The target was the DUF2262 domain-containing protein from Methanobrevibacter arboriphilus.

Target sequence: MDLFINILENHHISDNIFEDIVRIIKFVEENKSMIQETLFKDDILELAEDITSSATLLECASDECYILDDGSKVYFPITKDDFFNSLYIESLTINFNKNNNSFIELILLNNPDYFNGSYFIINIDENSNIKFIGLED

Starting minibinder sequence: MLELRRKLDDPESLEAFLAALRAAIEEAKKLLDSLSGKSASRHLRIKVRKANDGTPPEFVAEVEVRR

Predicted complex (target, then binder):
Amino acid sequence: MDLFINILENHHISDNIFEDIVRIIKFVEENKSMIQETLFKDDILELAEDITSSATLLECASDECYILDDGSKVYFPITKDDFFNSLYIESLTINFNKNNNSFIELILLNNPDYFNGSYFIINIDENSNIKFIGLED
Amino acid sequence: MLELRRKLDDPESLEAFLAALRAAIEEAKKLLDSLSGKSASRHLRIKVRKANDGTPPEFVAEVEVRR
């Protein structure tokens, strides 16, 4: 995971910025289940299977089995638990504005890479509202 | 997999990460002071990343000015 801290417009750095960063990291850890549930929308498992089915099919499998570019073997069906367990944080970006209020961007990836390098964007606003923004490539 | 803490469970790894973060914040304060009086709006960015997988792992921080 990469951590990014943006201090917008360079006005000043709060005396409490270290503690604020630690608190934000803890918030993300404490709310992991809520973050994961935000992504579980719009037939995401079907999309994962559609994308994965374009990978290399293993010739000898009696079940649908694919080998991904990351070397992972994937068997269908891809379950909700499989999806949640595959998620990891690629980057955490904390943006501090002039008033030292913060807004956060999370970039999530999968291992196994069900989405062929596409990543999930989550925003957390200054009121701690978690929003799934989109799946981008 | 979503927990940063799991990857930093080792107390020495957490201590190394926090030390890199603190050092980066102090460097950012100095850089901001040196930019005082310039009229152009700028953003200050701190990046903290793992430098290696040693025992304990090393962390480095980078501070830059963006427009």

All structures and binding changes described here were computational predictions, not experimental observations.

Round 1 made the binder substitutions K47I+R49D, and predicted binding was far weaker. In the binder's first strand, K47 had rested against target F4, while R49 had grazed target D2. The variant could not be placed reliably on the target, so its contacts were unknown. An aspartate close to target D2 may have introduced charge repulsion, although neither substitution was tested alone. The starting design was retained.

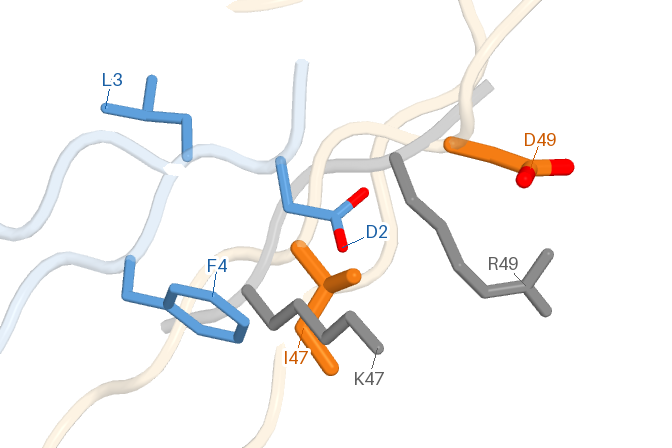
K47I+R49D near target D2, L3 and F4, with old side chains in gray, new ones in orange and target residues in blue. In every panel, a dashed line is a polar contact in that particular model; a bond that most other predictions lack is treated as absent in the text.

Round 2 tried K47L+V65A, which left predicted binding about the same. Leucine kept the contact with target F4 and also reached D2, while binder position 65, in the second strand, had no consistent partner before or after. The lysine's charge therefore seemed dispensable, suggesting that the previous loss came from R49D or from the particular shape of isoleucine. Neither substitution was kept.

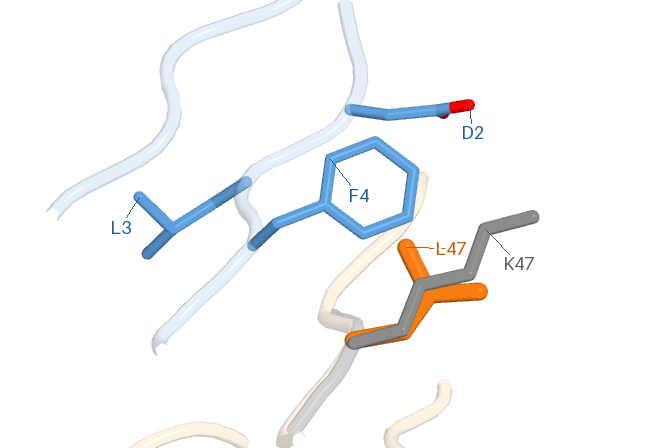
K47L beside target D2, L3 and F4.

In round 3, L21P+L44P caused a large predicted loss and was discarded. Binder L21, in the second helix, had lain against target F18 and I21. Binder L44, in the first strand, had met target I7 through both packing and backbone hydrogen bonding. No dependable bound structure emerged for the variant. Proline lacks an amide hydrogen and restricts the backbone, so it plausibly disrupted the helix, the strand pairing or both.

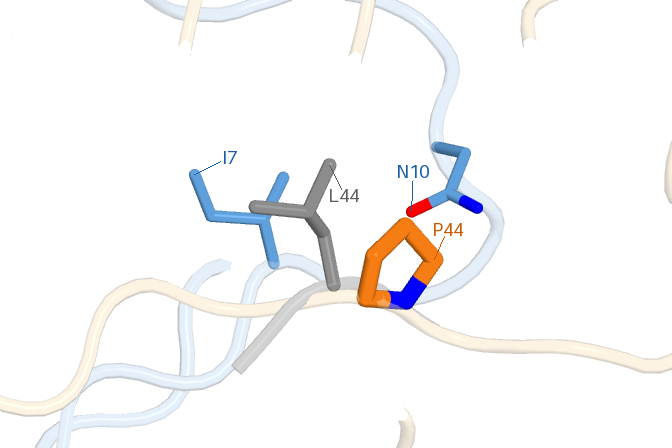
L44P near target I7 and N10, with the variant superimposed on the earlier design's pose.

Round 4 introduced F17G+I46M and gave much weaker predicted binding. From the second helix, binder F17 had covered target L3 and I25, while binder I46 had paired with and packed against target I5. The variant's placement was uncertain. Glycine removed a large hydrophobic ring and tends to destabilize helices, and methionine favors strands less than isoleucine does, so either could have contributed. The starting design stayed in place.

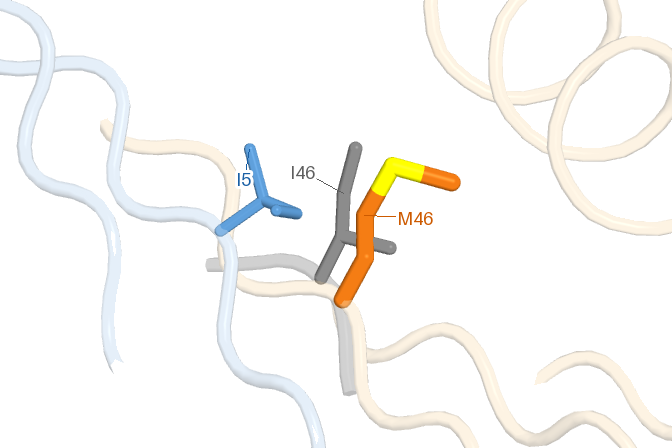
I46M beside target I5.

With L2V+L21M in round 5, predicted binding was weaker. Binder L2, in the N-terminal loop, had nestled among target K32, I35, L87 and L108, but the shorter valine made no lasting contact. Methionine at binder position 21 kept target F18 and I21 and added L3 and I5, while binder I46 lost its packing against I5. Vacating the patch under the loop, or crowding the strand, may have outweighed the additions. The pair was dropped.

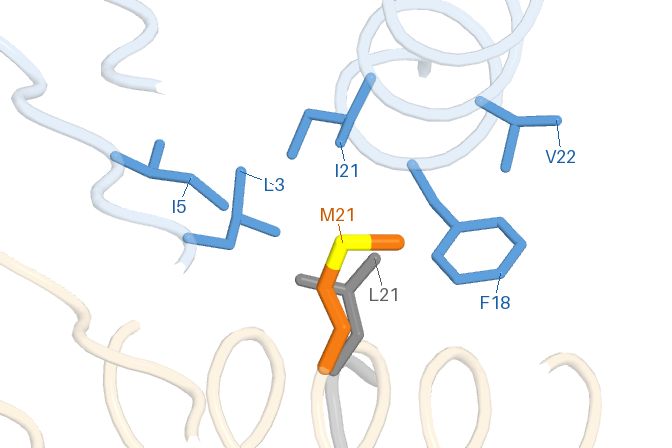
L21M among target L3, I5, F18, I21 and V22.

Round 6 tested E3D+V48I and produced a predicted gain. Binder position 3, in the first helix, had no steady partner with either acid. In the first strand, I48 preserved valine's backbone pairing and packing with target L3, and its extra carbon may have improved the hydrophobic fit. The binder's M1 also gained a backbone hydrogen bond with target L87. The credit could not be divided, and both substitutions were carried forward in the best design so far.

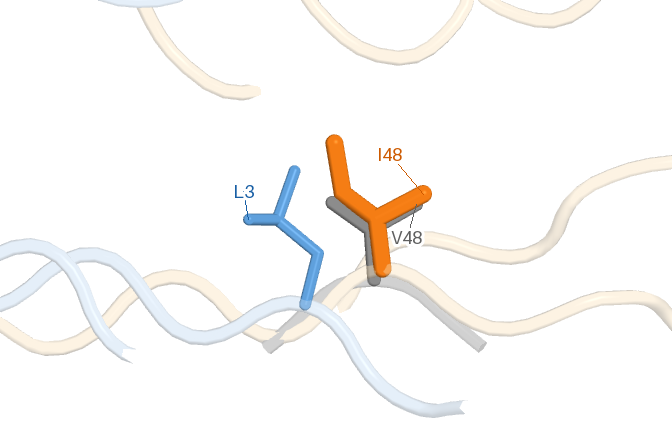
V48I against target L3.

Round 7 added L2R+L44V, and predicted binding became stronger. Binder L2 had contacted target K32, I35, Q36, Y88, I89 and L108 and bonded to the backbone of L87, whereas arginine lay against target N85. The binder's M1 now packed against target K32 and I35, and its backbone hydrogen bond moved from target L87 to F84. Binder V44 kept both interactions with target I7. Methionine may have suited the largely hydrophobic patch, or valine's preference for strands may have helped. This variant became the best design so far.

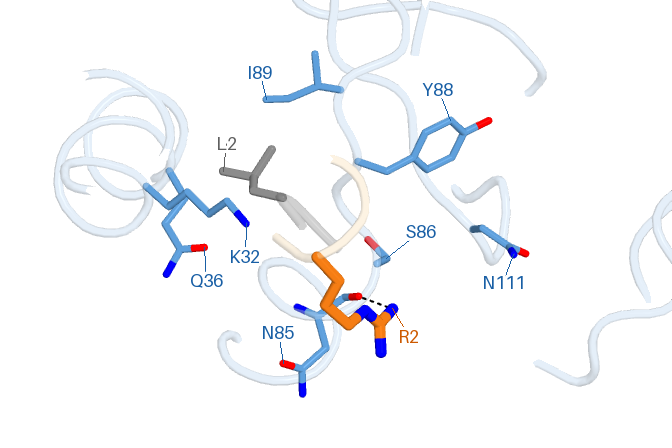
L2R with target K32, Q36, N85, S86, Y88, I89 and N111.

In round 8, S41D+K47R made no appreciable difference to predicted binding. In the loop before the first strand, binder S41 had touched target E9, N10 and H11. Aspartate kept the first two, hydrogen bonded to H11 and formed a salt bridge with target K98. Binder R47 stayed on target F4 and added a salt bridge with D2. These charge pairs may have only repaid the cost of displacing water, and they were not adopted.

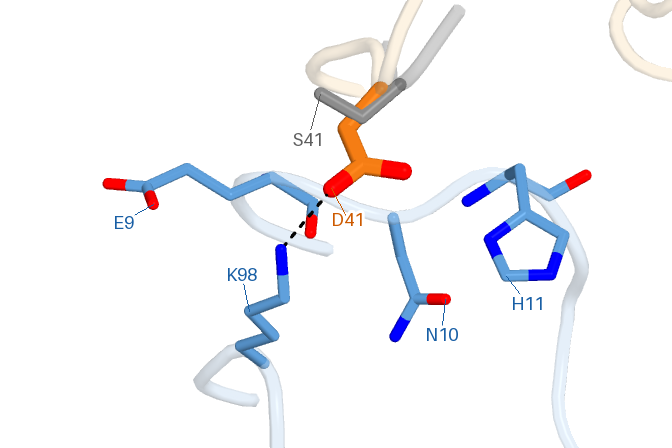
S41D near target E9, N10, H11 and K98.

Round 9 shortened two helical side chains with L4V+L21V, and predicted binding held steady. Binder L4 had reached target M1, I25, E29 and I89, of which valine retained only I89. Binder V21 still met target F18 and I21. Smaller hydrophobic residues thus appeared tolerable at both sites, and the lost contacts seemed to matter little. The best design so far kept its leucines.

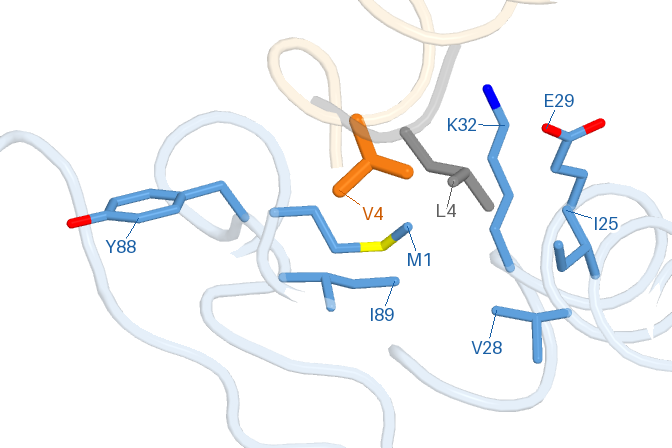
L4V with target M1, I25, V28, E29, K32, Y88 and I89.

D3E+F17D, in round 10, brought a large predicted loss and was rejected. The variant had no reliable position on the target. D3E merely restored the starting residue at a site without consistent contacts, which made F17D the likelier cause. It replaced the ring covering target L3 and I25 with a short, charged side chain poorly suited to those nonpolar neighbors.

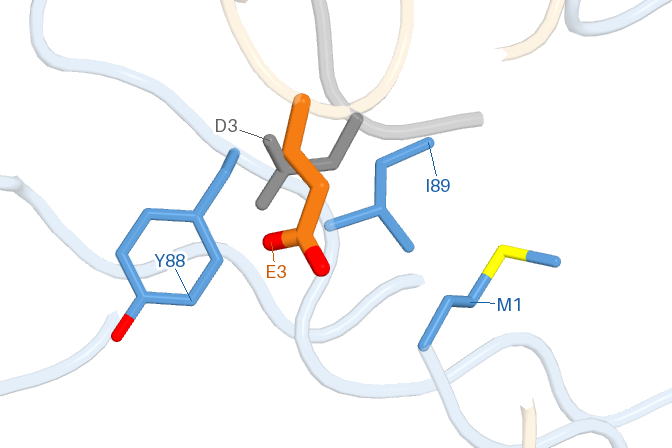
D3E in the vicinity of target M1, Y88 and I89.

Round 11 examined A40G+S41P, with essentially unchanged predicted binding. The backbone of binder A40 had hydrogen bonded to target H11, which glycine only brushed. Proline preserved serine's packing against target E9, N10 and H11. This loop evidently accommodated residues that often disturb helices and strands, but the pair was not carried forward.

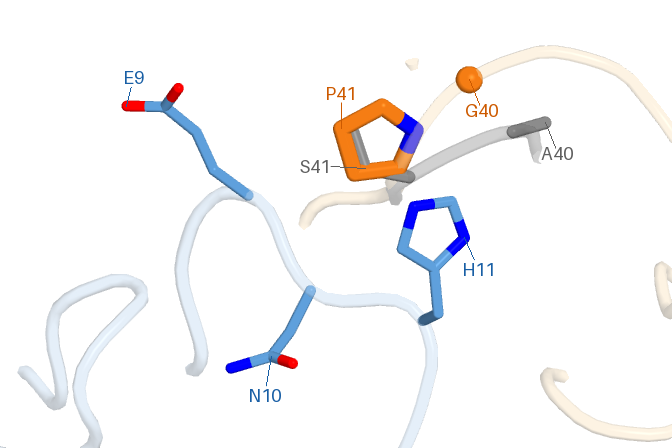
A40G+S41P beside target E9, N10 and H11.

Round 12 combined R22W+S41N and yielded neither a predicted gain nor a loss. In the second helix, tryptophan leaned on target F18 as arginine had. In the loop, asparagine stayed against target E9 and N10 and hydrogen bonded to the backbone and side chain of H11. The larger ring found no new partner, and the polar bonds may simply have replaced bonds to water. Both were set aside.

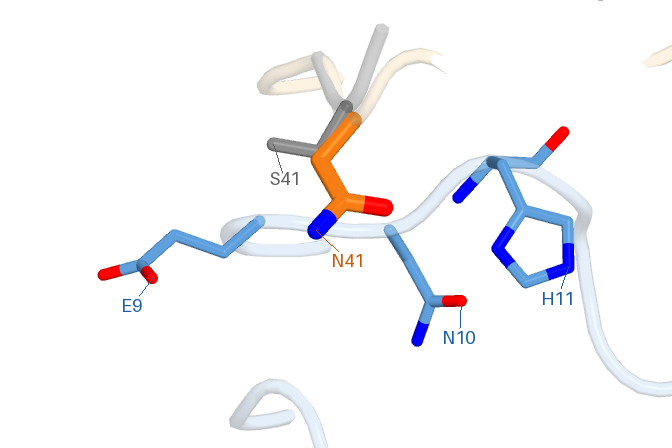
S41N next to target E9, N10 and H11.

After R5Y+I25Y in round 13, predicted binding was again similar. Binder R5 had only skimmed target E29 and K32, whereas tyrosine spread from the first helix over target M1, I25, V28, E29 and I89 and bonded to the backbone of target I25. In the second helix, binder Y25 kept target I17 and F18, added I13 and hydrogen bonded to the backbones of S14 and D15. However, the binder's M1 lost its contacts with target I35, F84 and L87. One set of interactions may have been traded for another, and the tyrosines were not kept.

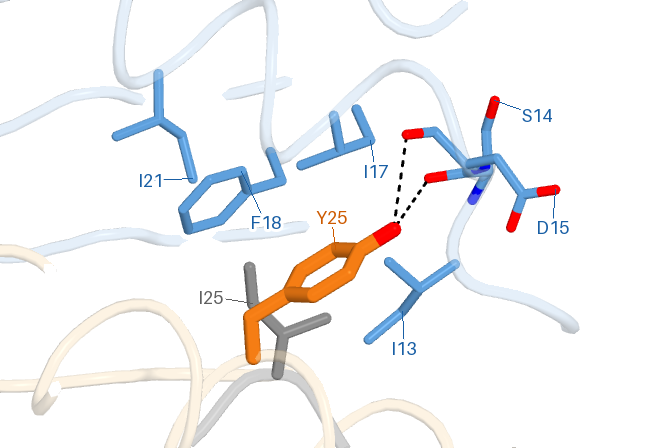
I25Y among target I13, S14, D15, I17, F18 and I21.

Round 14 tried M1Y+R42Y, and predicted binding scarcely moved. At the binder's N-terminus, tyrosine retained target K32 and I35, packed against Q36 and I89 instead of L87 and L108, and shifted the backbone hydrogen bond from target F84 to L87. Binder position 42 still paired with target E9 and N10 through its backbone, which may explain why its side chain mattered little. The best design so far was unchanged.

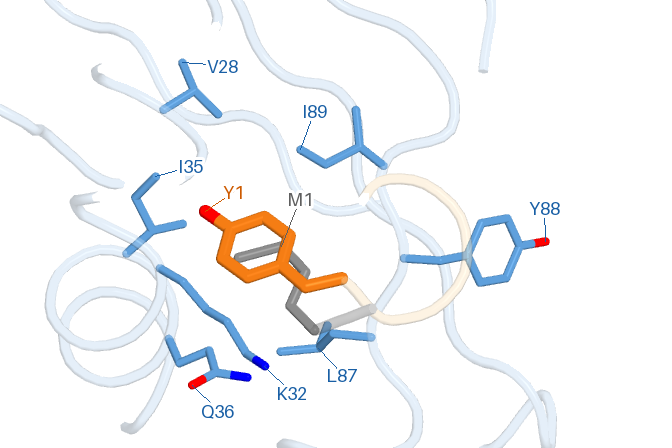
M1Y with target V28, K32, I35, Q36, L87, Y88 and I89.

In round 15, R5G+R45P made predicted binding far weaker. Binder R45, in the middle of the first strand, had packed against target F4 and hydrogen bonded to N6, but proline made only glancing contact with target I5 and N6. Glycine lost the already marginal contacts of binder R5, and binder L32 came away from target H11 and H12. Proline probably distorted the pairing strand, although glycine could also have loosened the first helix. The variant was discarded.

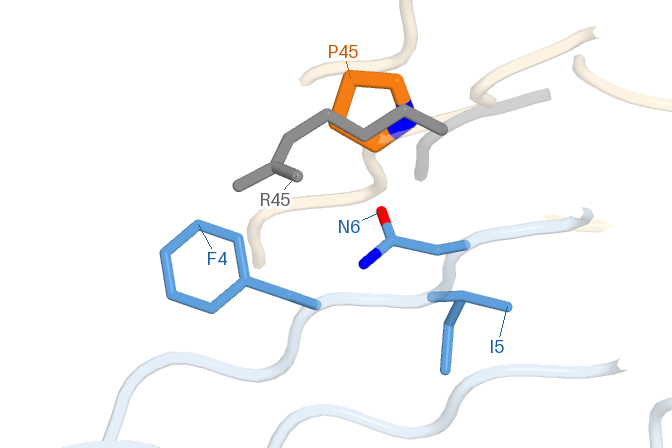
R45P opposite target F4, I5 and N6.

Round 16 paired M1Y+S41N, leaving predicted binding about level. This time the terminal tyrosine touched only target K32 and Q36, giving up methionine's hydrophobic partners and its backbone bond to target F84. Binder N41 kept target E9 and N10 and hydrogen bonded to the backbone of H11. The contacts did not explain why the reduced terminal packing cost so little. Neither substitution was retained.

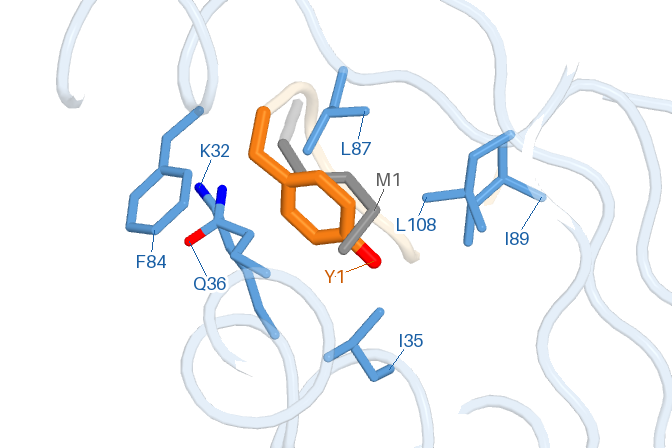
M1Y near target K32, I35, Q36, F84, L87, I89 and L108.

Round 17 tested K7Y+V44A, with no clear change in predicted binding. Like lysine, tyrosine in the first helix lay against the target's M1 and hydrogen bonded to its backbone. Alanine maintained both the strand pairing and the packing with target I7, suggesting that an intact backbone mattered more here than side-chain bulk. The pair was not adopted.

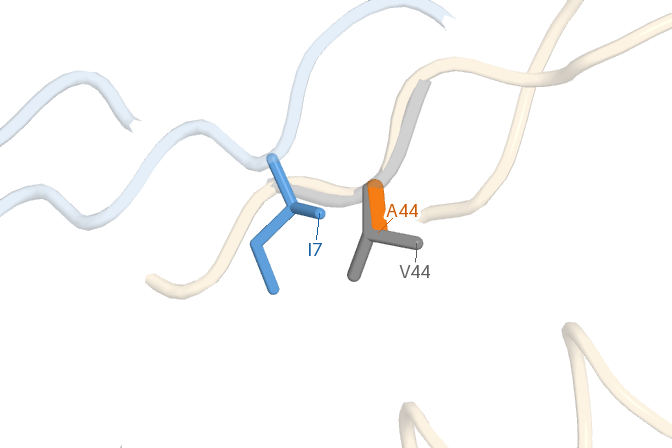
V44A beside target I7.

The overall best design was the one from round 7, which carried L2R+E3D+L44V+V48I. Its predicted binding was far stronger than that of the starting design, and its interface was modelled with confidence.

Final sequence: MRDLRRKLDDPESLEAFLAALRAAIEEAKKLLDSLSGKSASRHVRIKIRKANDGTPPEFVAEVEVRR

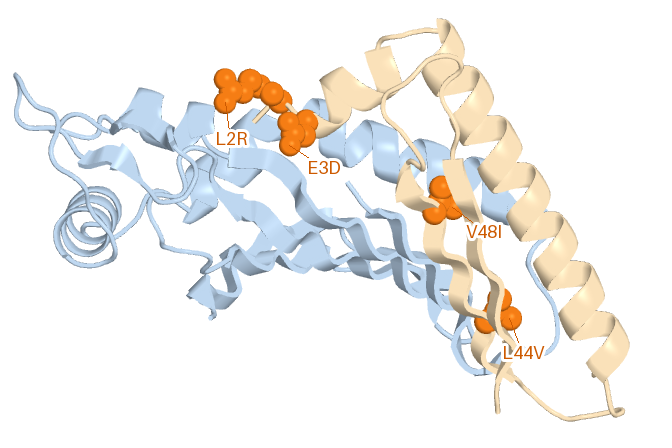
The whole final complex, with the target in pale blue, the binder in pale orange and side chains that differ from the start as orange spheres.

Against this target, the predictions favored a binder strand at positions 42 to 48 whose backbone paired with target L3, I5, I7, E9 and N10. The best design had branched hydrophobic residues there, V44, I46 and I48, although alanine was tolerated at 44. Alongside the strand, the second helix supplied a nonpolar face: binder F17 covered target L3 and I25, and binder L18, L21 and I25 gathered around target F18. A large hydrophobic side chain at binder position 17 appeared especially valuable, while position 21 accepted valine.

At the N-terminus, the favored arrangement placed binder M1 against target K32, I35, L87 and L108, with binder R2 beside target N85, though tyrosine could stand in for the methionine. Binder positions 22, 41, 42 and 47 accepted varied chemistry, and variants with extra salt bridges or side-chain hydrogen bonds brought no predicted gain. Because substitutions came in pairs, their individual effects remained inferences. With that caution, the predictions argued against proline in the pairing strand or the second helix, glycine or aspartate at binder position 17, and probably an acidic residue at binder position 49, close to target D2.